# Antibody substitutions at the surface of protein S100

Target, protein S100 from Tetrapoda: MGSELENAMGALISVFHSYSGKEGDKYKLSKKELKDLLQNELGSFLETQKDTESVDKIMHELDENGDGEVDFQEFVVLVATLTVACNTFFWEDS

Starting antibody Fv: VH: QVQLVQSGAEVKKPGSSVKVSCKASGGTSIYAVDSWVRQAPGQGLEYLGWIILALSLPKYNEKFKGRVTITADKSTSTAYMELSSLRSEDTAVYYCARNVPRHDKDEPGGLYWGQGTMVTVSS VL: DVVMTQSPLSLPVTLGQPASISCRSSQSVDPNNGLNGLYWFQQRPGQSPRRLIYKISNRDSGVPDRFSGSGSGTDFTLKISRVEAEDVGVYYCMQQYMGLITFGQGTKLEIK

Computed backbone of the complex, before any changes:
């Protein structure tokens, strides 16, 4: 089996497809699929469980082409952004 | 050099709203996180919420959910905190703080604070 | 809903003597988890808070070595080995948990 990083990459891919494959275009997350993903996988972190306004904001910031859906590349940007935000507490201030 | 400059002191009546701004110079990474904290006279620090700038995504302390709105304008590097339905117990100094990601050992990062904004709620 | 409880809330100390401040969290802290952390802040009179300690026991840059943090699980301590006049102020513990920030009540350190 792969390294921790390889496993994390595999988990990102698997999570995305488990939600994007439910309905519509399997290569993209609809607003509903994104809400479900955020609620189930990042719910306590993002507090998006019952708040569609937060999902709309995320869609707006991630949806570069304005089609109202989020592709895998945009999803990876979301995860990276959250990870960087959390990393600010890891090391000493300068 | 990262500096956060907040809007000036405000005097408000109960039931009204206040909107405090926090403009950053330096530390303008889209990955920065802005937090809002308040301190009533003679009391401790109390967290209101934060916003992830890249996503314009706020997260609120449940105590204030419904009364607090945190937003950001990335083009001006300015975050805003609006508190509605003000009460006398909302009298406090309101601070913004920005967590700036560190890119390498030679680049400054970490947590920076604004100077504070006194909001007084009185009849 | 994390609760941070500090003791004592008021700490008069003679110059040159040690000081110790306790903090208890309702939720366990793992310093190796990037989504959870325990921190100590100093707020001098009339100033914005300043972080002293990150990840339980690591001093921030420029923080004198007389400040030290320790603890595990839910119980944590900030120690000042020898209190100096410039140490007057209020000290807060803070837990960050999955992006939520919770401060303790604060401990006011005074020179008696």

The site spans the target's helical residues around F45, I58 and L78 to W91, and its acidic tail, E92 to S94. Antibody residues are labelled heavy or light and numbered sequentially along each chain; unlabelled residues belong to the target. All structures and binding effects here are computed predictions, not measurements. Each step modifies the parent, the best design so far.

## The tail and the F45 region

Step 1 makes heavy Y31→R + light Y54→D. The heavy tyrosine rests on T81 and V84; the light one lies along F90 to E92, hydrogen-bonding to the E92 backbone. The variant is expected to be a weaker binder. It cannot be placed reliably, so its contacts are unknown, though the acidic tail may repel aspartate.

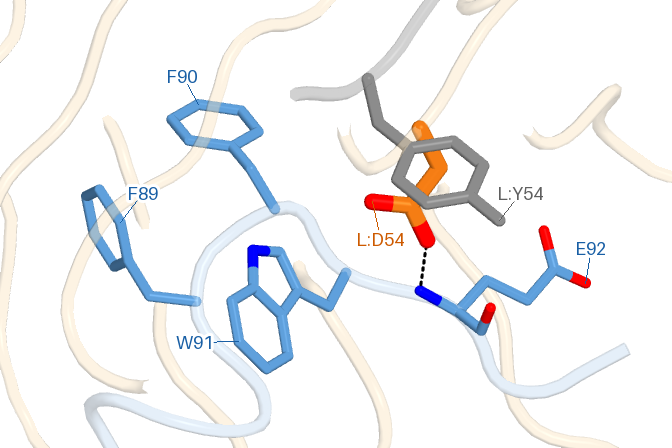
Light Y54→D beside F89 to E92, with the old side chain gray, the new one orange and target residues blue. In every panel, a dashed line is a polar contact in that particular model; only those that persist from model to model count as bonds in the text.

In step 2, heavy K59→N + heavy G109→Q replaces a lysine bonded to the S44 and F45 backbones and a glycine whose backbone bonds to S94. Predicted binding is about unchanged, so the parent stays. Asparagine keeps the F45 hydrogen bond while glutamine only grazes the tail, suggesting that the lost bonds matter little.

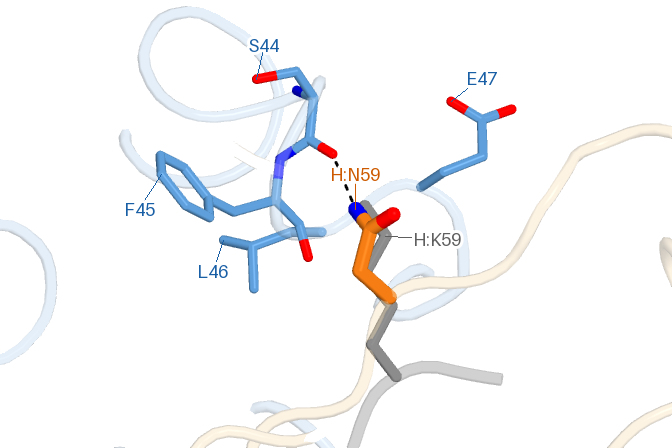
Heavy K59→N beside S44 to E47.

## Around F89, F90 and W91

Step 3 tries heavy N99→H + light N36→T. The heavy asparagine contacts T88 and F89; the light one has no lasting partner. This design is expected to be a stronger binder and becomes the parent. Histidine sits against F89, which heavy W50 now also reaches, while threonine stays unengaged. Light Y39 moves its hydrogen bond from the F89 backbone to that of F90. A better fit around these rings may explain the gain, though neither substitution is tested alone.

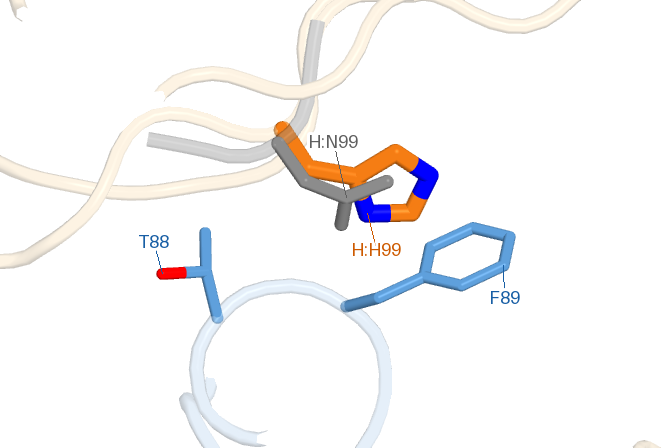
Heavy N99→H with T88 and F89.

Step 4 combines light L35→I + light Y54→P + light K55→S. Leucine touches F45 and C86, tyrosine W91 and D93, and lysine W91. A weaker binder is expected. Serine hydrogen-bonds to W91, but isoleucine and proline hold no steady contact, so lost nonpolar packing may be the cost.

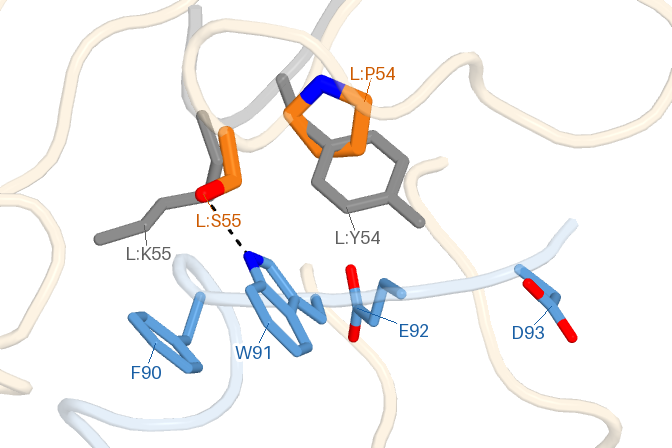
Light Y54→P + light K55→S beside F90 to D93.

## The flanks of the site

Heavy K59→Q + heavy P101→A, step 5, alters a lysine that touches F45 and bonds to the S44 backbone, and a proline resting on T88. The result is expected to be a weaker binder. Glutamine keeps F45 and bonds to T48, whereas alanine hardly reaches T88. Since step 2 tolerates losing the lysine, the proline's contact or rigidity is the likelier loss.

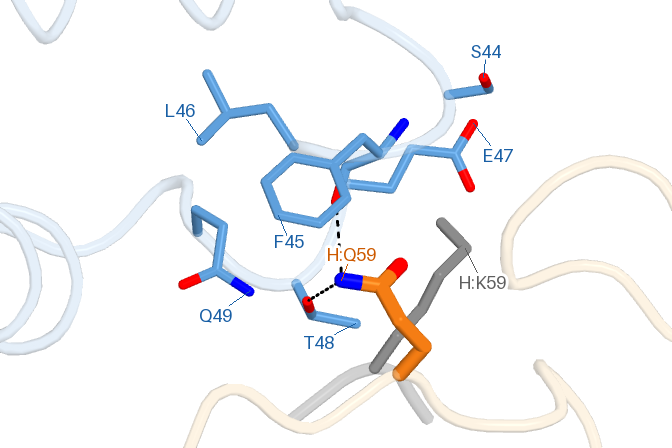
Heavy K59→Q beside S44 to Q49.

Step 6 is light D60→V + light Y97→T. Aspartate meets D93 and hydrogen-bonds to S94; tyrosine has no regular contact. An equally good binder is expected, roughly, and neither substitution is kept. Valine merely brushes S94, threonine stays unengaged, and light M98 gains F45. Removing a negative charge near the acidic tail may offset the lost bonds.

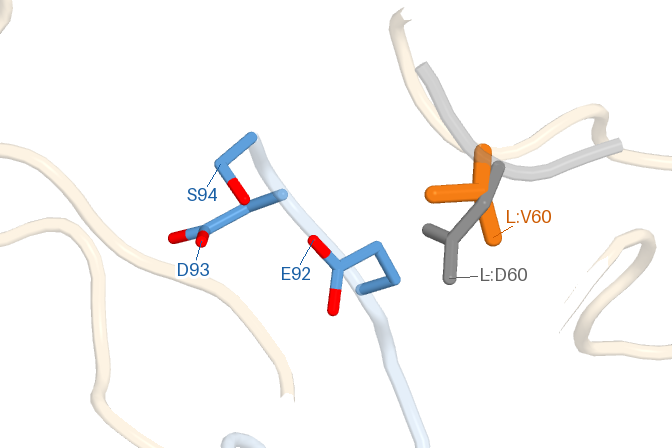
Light D60→V with E92, D93 and S94.

Step 7, heavy G110→A + light D60→G, changes the same aspartate and a glycine that skims D93 and S94. This pair is expected to give a weaker binder. Both new residues only graze E92, while heavy Y31 loses T81 and heavy L55 loses L78. Removing one glycine and adding another may alter the loops enough to shift the antibody.

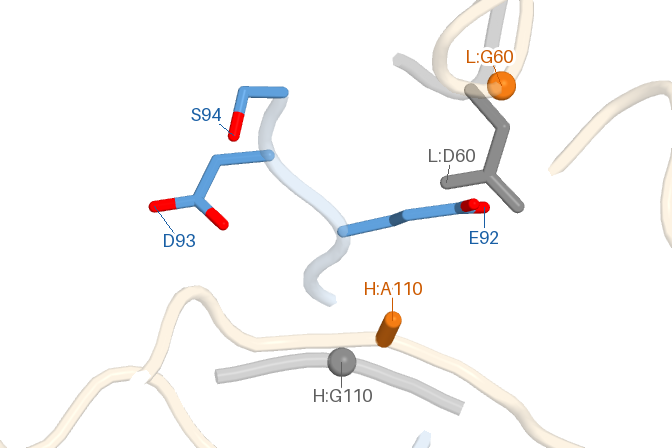
Heavy G110→A + light D60→G beside E92 to S94.

Step 8 introduces light G34→P + light D60→V + light Q96→A. Glycine lightly touches F90, aspartate bonds to S94, and glutamine lies against F90. The design is expected to be a stronger binder, and all three are carried forward. The proline's backbone hydrogen-bonds to W91, alanine retains F90, and valine scarcely meets the tail. The new bond and a stiffer loop are plausible causes, but the proline's share is not isolated.

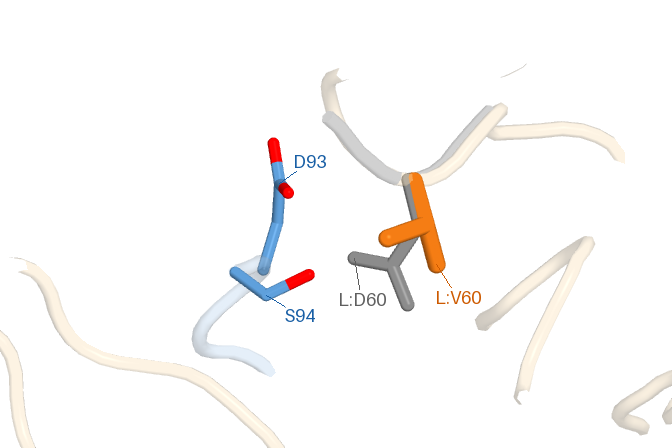
Light D60→V with D93 and S94.

## The hydrophobic helical surface

In step 9, light L35→Y + light Y54→R replaces a leucine on C86 and F90 and a tyrosine on D93. A comparable binder is expected, leaving the parent in place. The new tyrosine adds F45 to leucine's contacts, and arginine keeps D93 while bonding to the W91 backbone. These extra contacts bring no evident benefit.

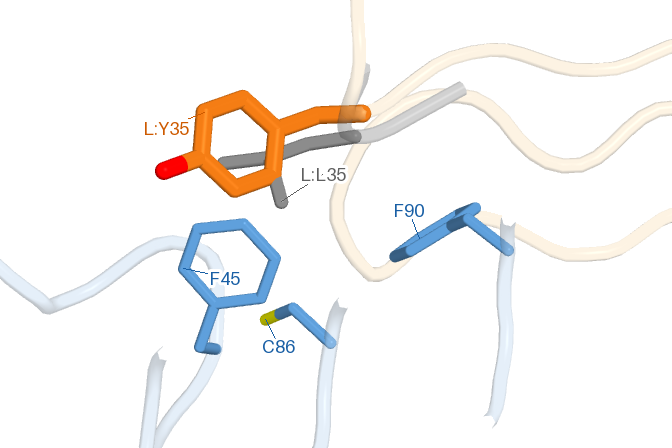
Light L35→Y with F45, C86 and F90.

Step 10 makes heavy I52→Y + heavy L55→S. Isoleucine sits on A85, and leucine covers L78, T81 and L82. The variant is expected to be a much weaker binder, and no reliable bound structure emerges. Tyrosine may crowd the helix, or small, polar serine may leave its hydrophobic face uncovered.

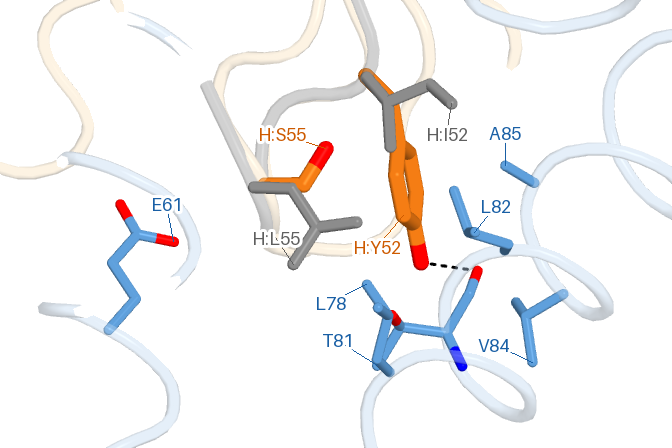
Heavy I52→Y + heavy L55→S near L78, T81, L82 and A85.

Step 11, light Y97→T + light M98→I, changes an unengaged tyrosine and a methionine touching S44. A stronger binder is expected, and it becomes the parent. Isoleucine nestles among S44, F45, C86 and F90, threonine grazes F90, and the heavy chain gains hydrogen bonds to L46 and E47. Because the pair containing threonine in step 6 is neutral, the branched isoleucine's fit is the likelier cause.

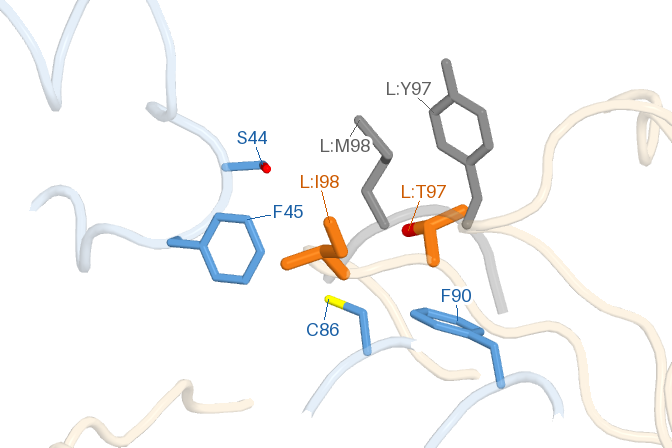
Light Y97→T + light M98→I with S44, F45, C86 and F90.

Step 12 tries heavy T28→S + light I98→F, replacing that isoleucine and a threonine with no stable contact. This is expected to be a much weaker binder. Serine stays unengaged and phenylalanine meets the same residues as isoleucine, while the heavy Y60 backbone loses its bond to E47. The contacts hardly explain so large a drop; the ring may be too bulky.

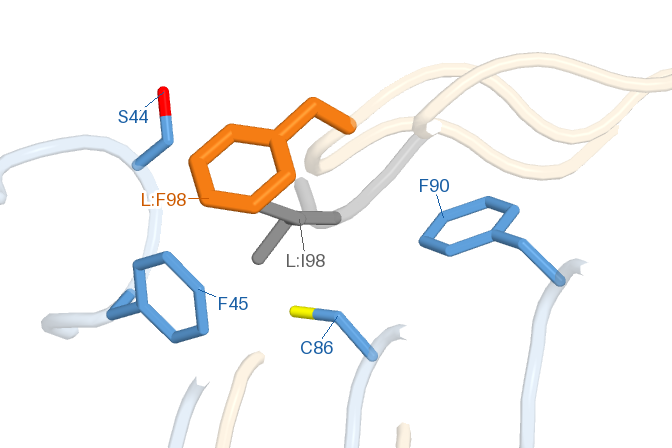
Light I98→F with S44, F45, C86 and F90.

## The rim of the helical surface

In step 13, heavy A54→T + heavy R102→P replaces an alanine that brushes E61 and T81, and an arginine that bonds to S94 and, through its own backbone, to E92. The expectation is a weaker binder. Threonine gains T81 as heavy Y31 loses it, and proline touches E92 without either bond. Proline lacks both a backbone NH and a positive charge, which probably suits the acidic tail poorly.

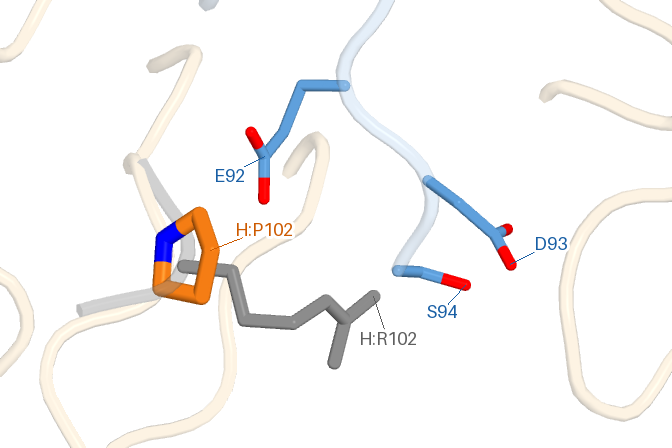
Heavy R102→P beside E92 to S94.

Step 14 is heavy Y31→Q + heavy S35→W. Tyrosine covers T81 and V84, while serine hardly reaches F89. The design is expected to bind about as well as the parent and is not kept. Glutamine retains only V84 and tryptophan settles against F89, so loss and gain may cancel.

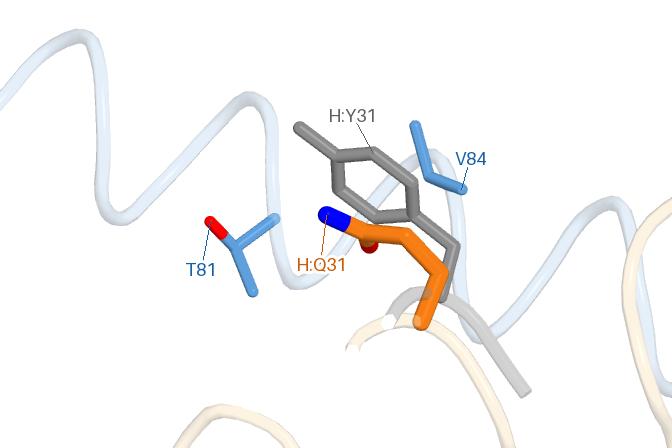
Heavy Y31→Q with T81 and V84.

Step 15 combines heavy P58→K + light L35→D. Proline skims F45, E47 and K57; leucine lies on C86 and F90. A much weaker binder is expected. The new lysine sits near the positive K57, and aspartate largely loses leucine's contacts. Both repulsion and a charge on a nonpolar patch probably hurt.

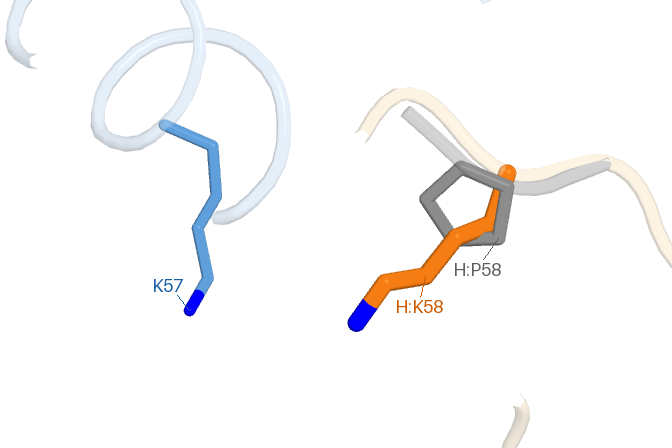
Heavy P58→K beside K57.

Step 16 makes light Y39→I + light Y54→F. The first tyrosine bonds to the F90 backbone, and the second touches D93. Expected binding is much the same, and the parent stays. Isoleucine makes no lasting contact, while phenylalanine meets W91 and D93. The lost bond seems either minor or offset by the added packing.

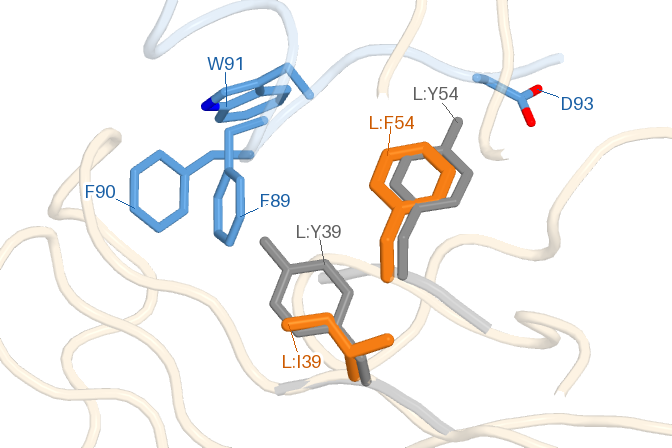
Light Y39→I + light Y54→F with F89, F90, W91 and D93.

## The whole interface

The best design comes from step 11 and carries heavy N99→H + light G34→P + light N36→T + light D60→V + light Q96→A + light Y97→T + light M98→I. It is expected to be a much stronger binder than the start, with moderate confidence in its modelled interface.

Its sequence: VH: QVQLVQSGAEVKKPGSSVKVSCKASGGTSIYAVDSWVRQAPGQGLEYLGWIILALSLPKYNEKFKGRVTITADKSTSTAYMELSSLRSEDTAVYYCARHVPRHDKDEPGGLYWGQGTMVTVSS VL: DVVMTQSPLSLPVTLGQPASISCRSSQSVDPNNPLTGLYWFQQRPGQSPRRLIYKISNRVSGVPDRFSGSGSGTDFTLKISRVEAEDVGVYYCMQATIGLITFGQGTKLEIK

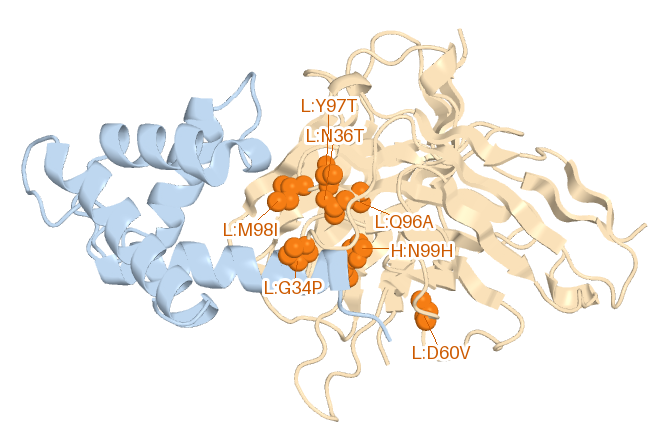
The final complex, with the target pale blue, the antibody pale orange and substituted side chains as orange spheres.

The predictions favor well-fitted nonpolar side chains on the helical surface: heavy I52 and heavy L55 over L78 to A85, light I98 between F45, C86 and F90, and leucine or tyrosine at light 35. They also favor the combinations placing heavy H99 on F89 and light P34 on W91, and keeping heavy P101 on T88 and heavy R102 at the tail. Light 54 accepts tyrosine, phenylalanine or arginine, and light 60 can give up its hydrogen bonds for valine.

As far as grouped substitutions can show, the predictions disfavor large rings at heavy 52 or light 98, small polar or charged replacements at heavy 55 or light 35, and like charges beside K57 or the acidic tail.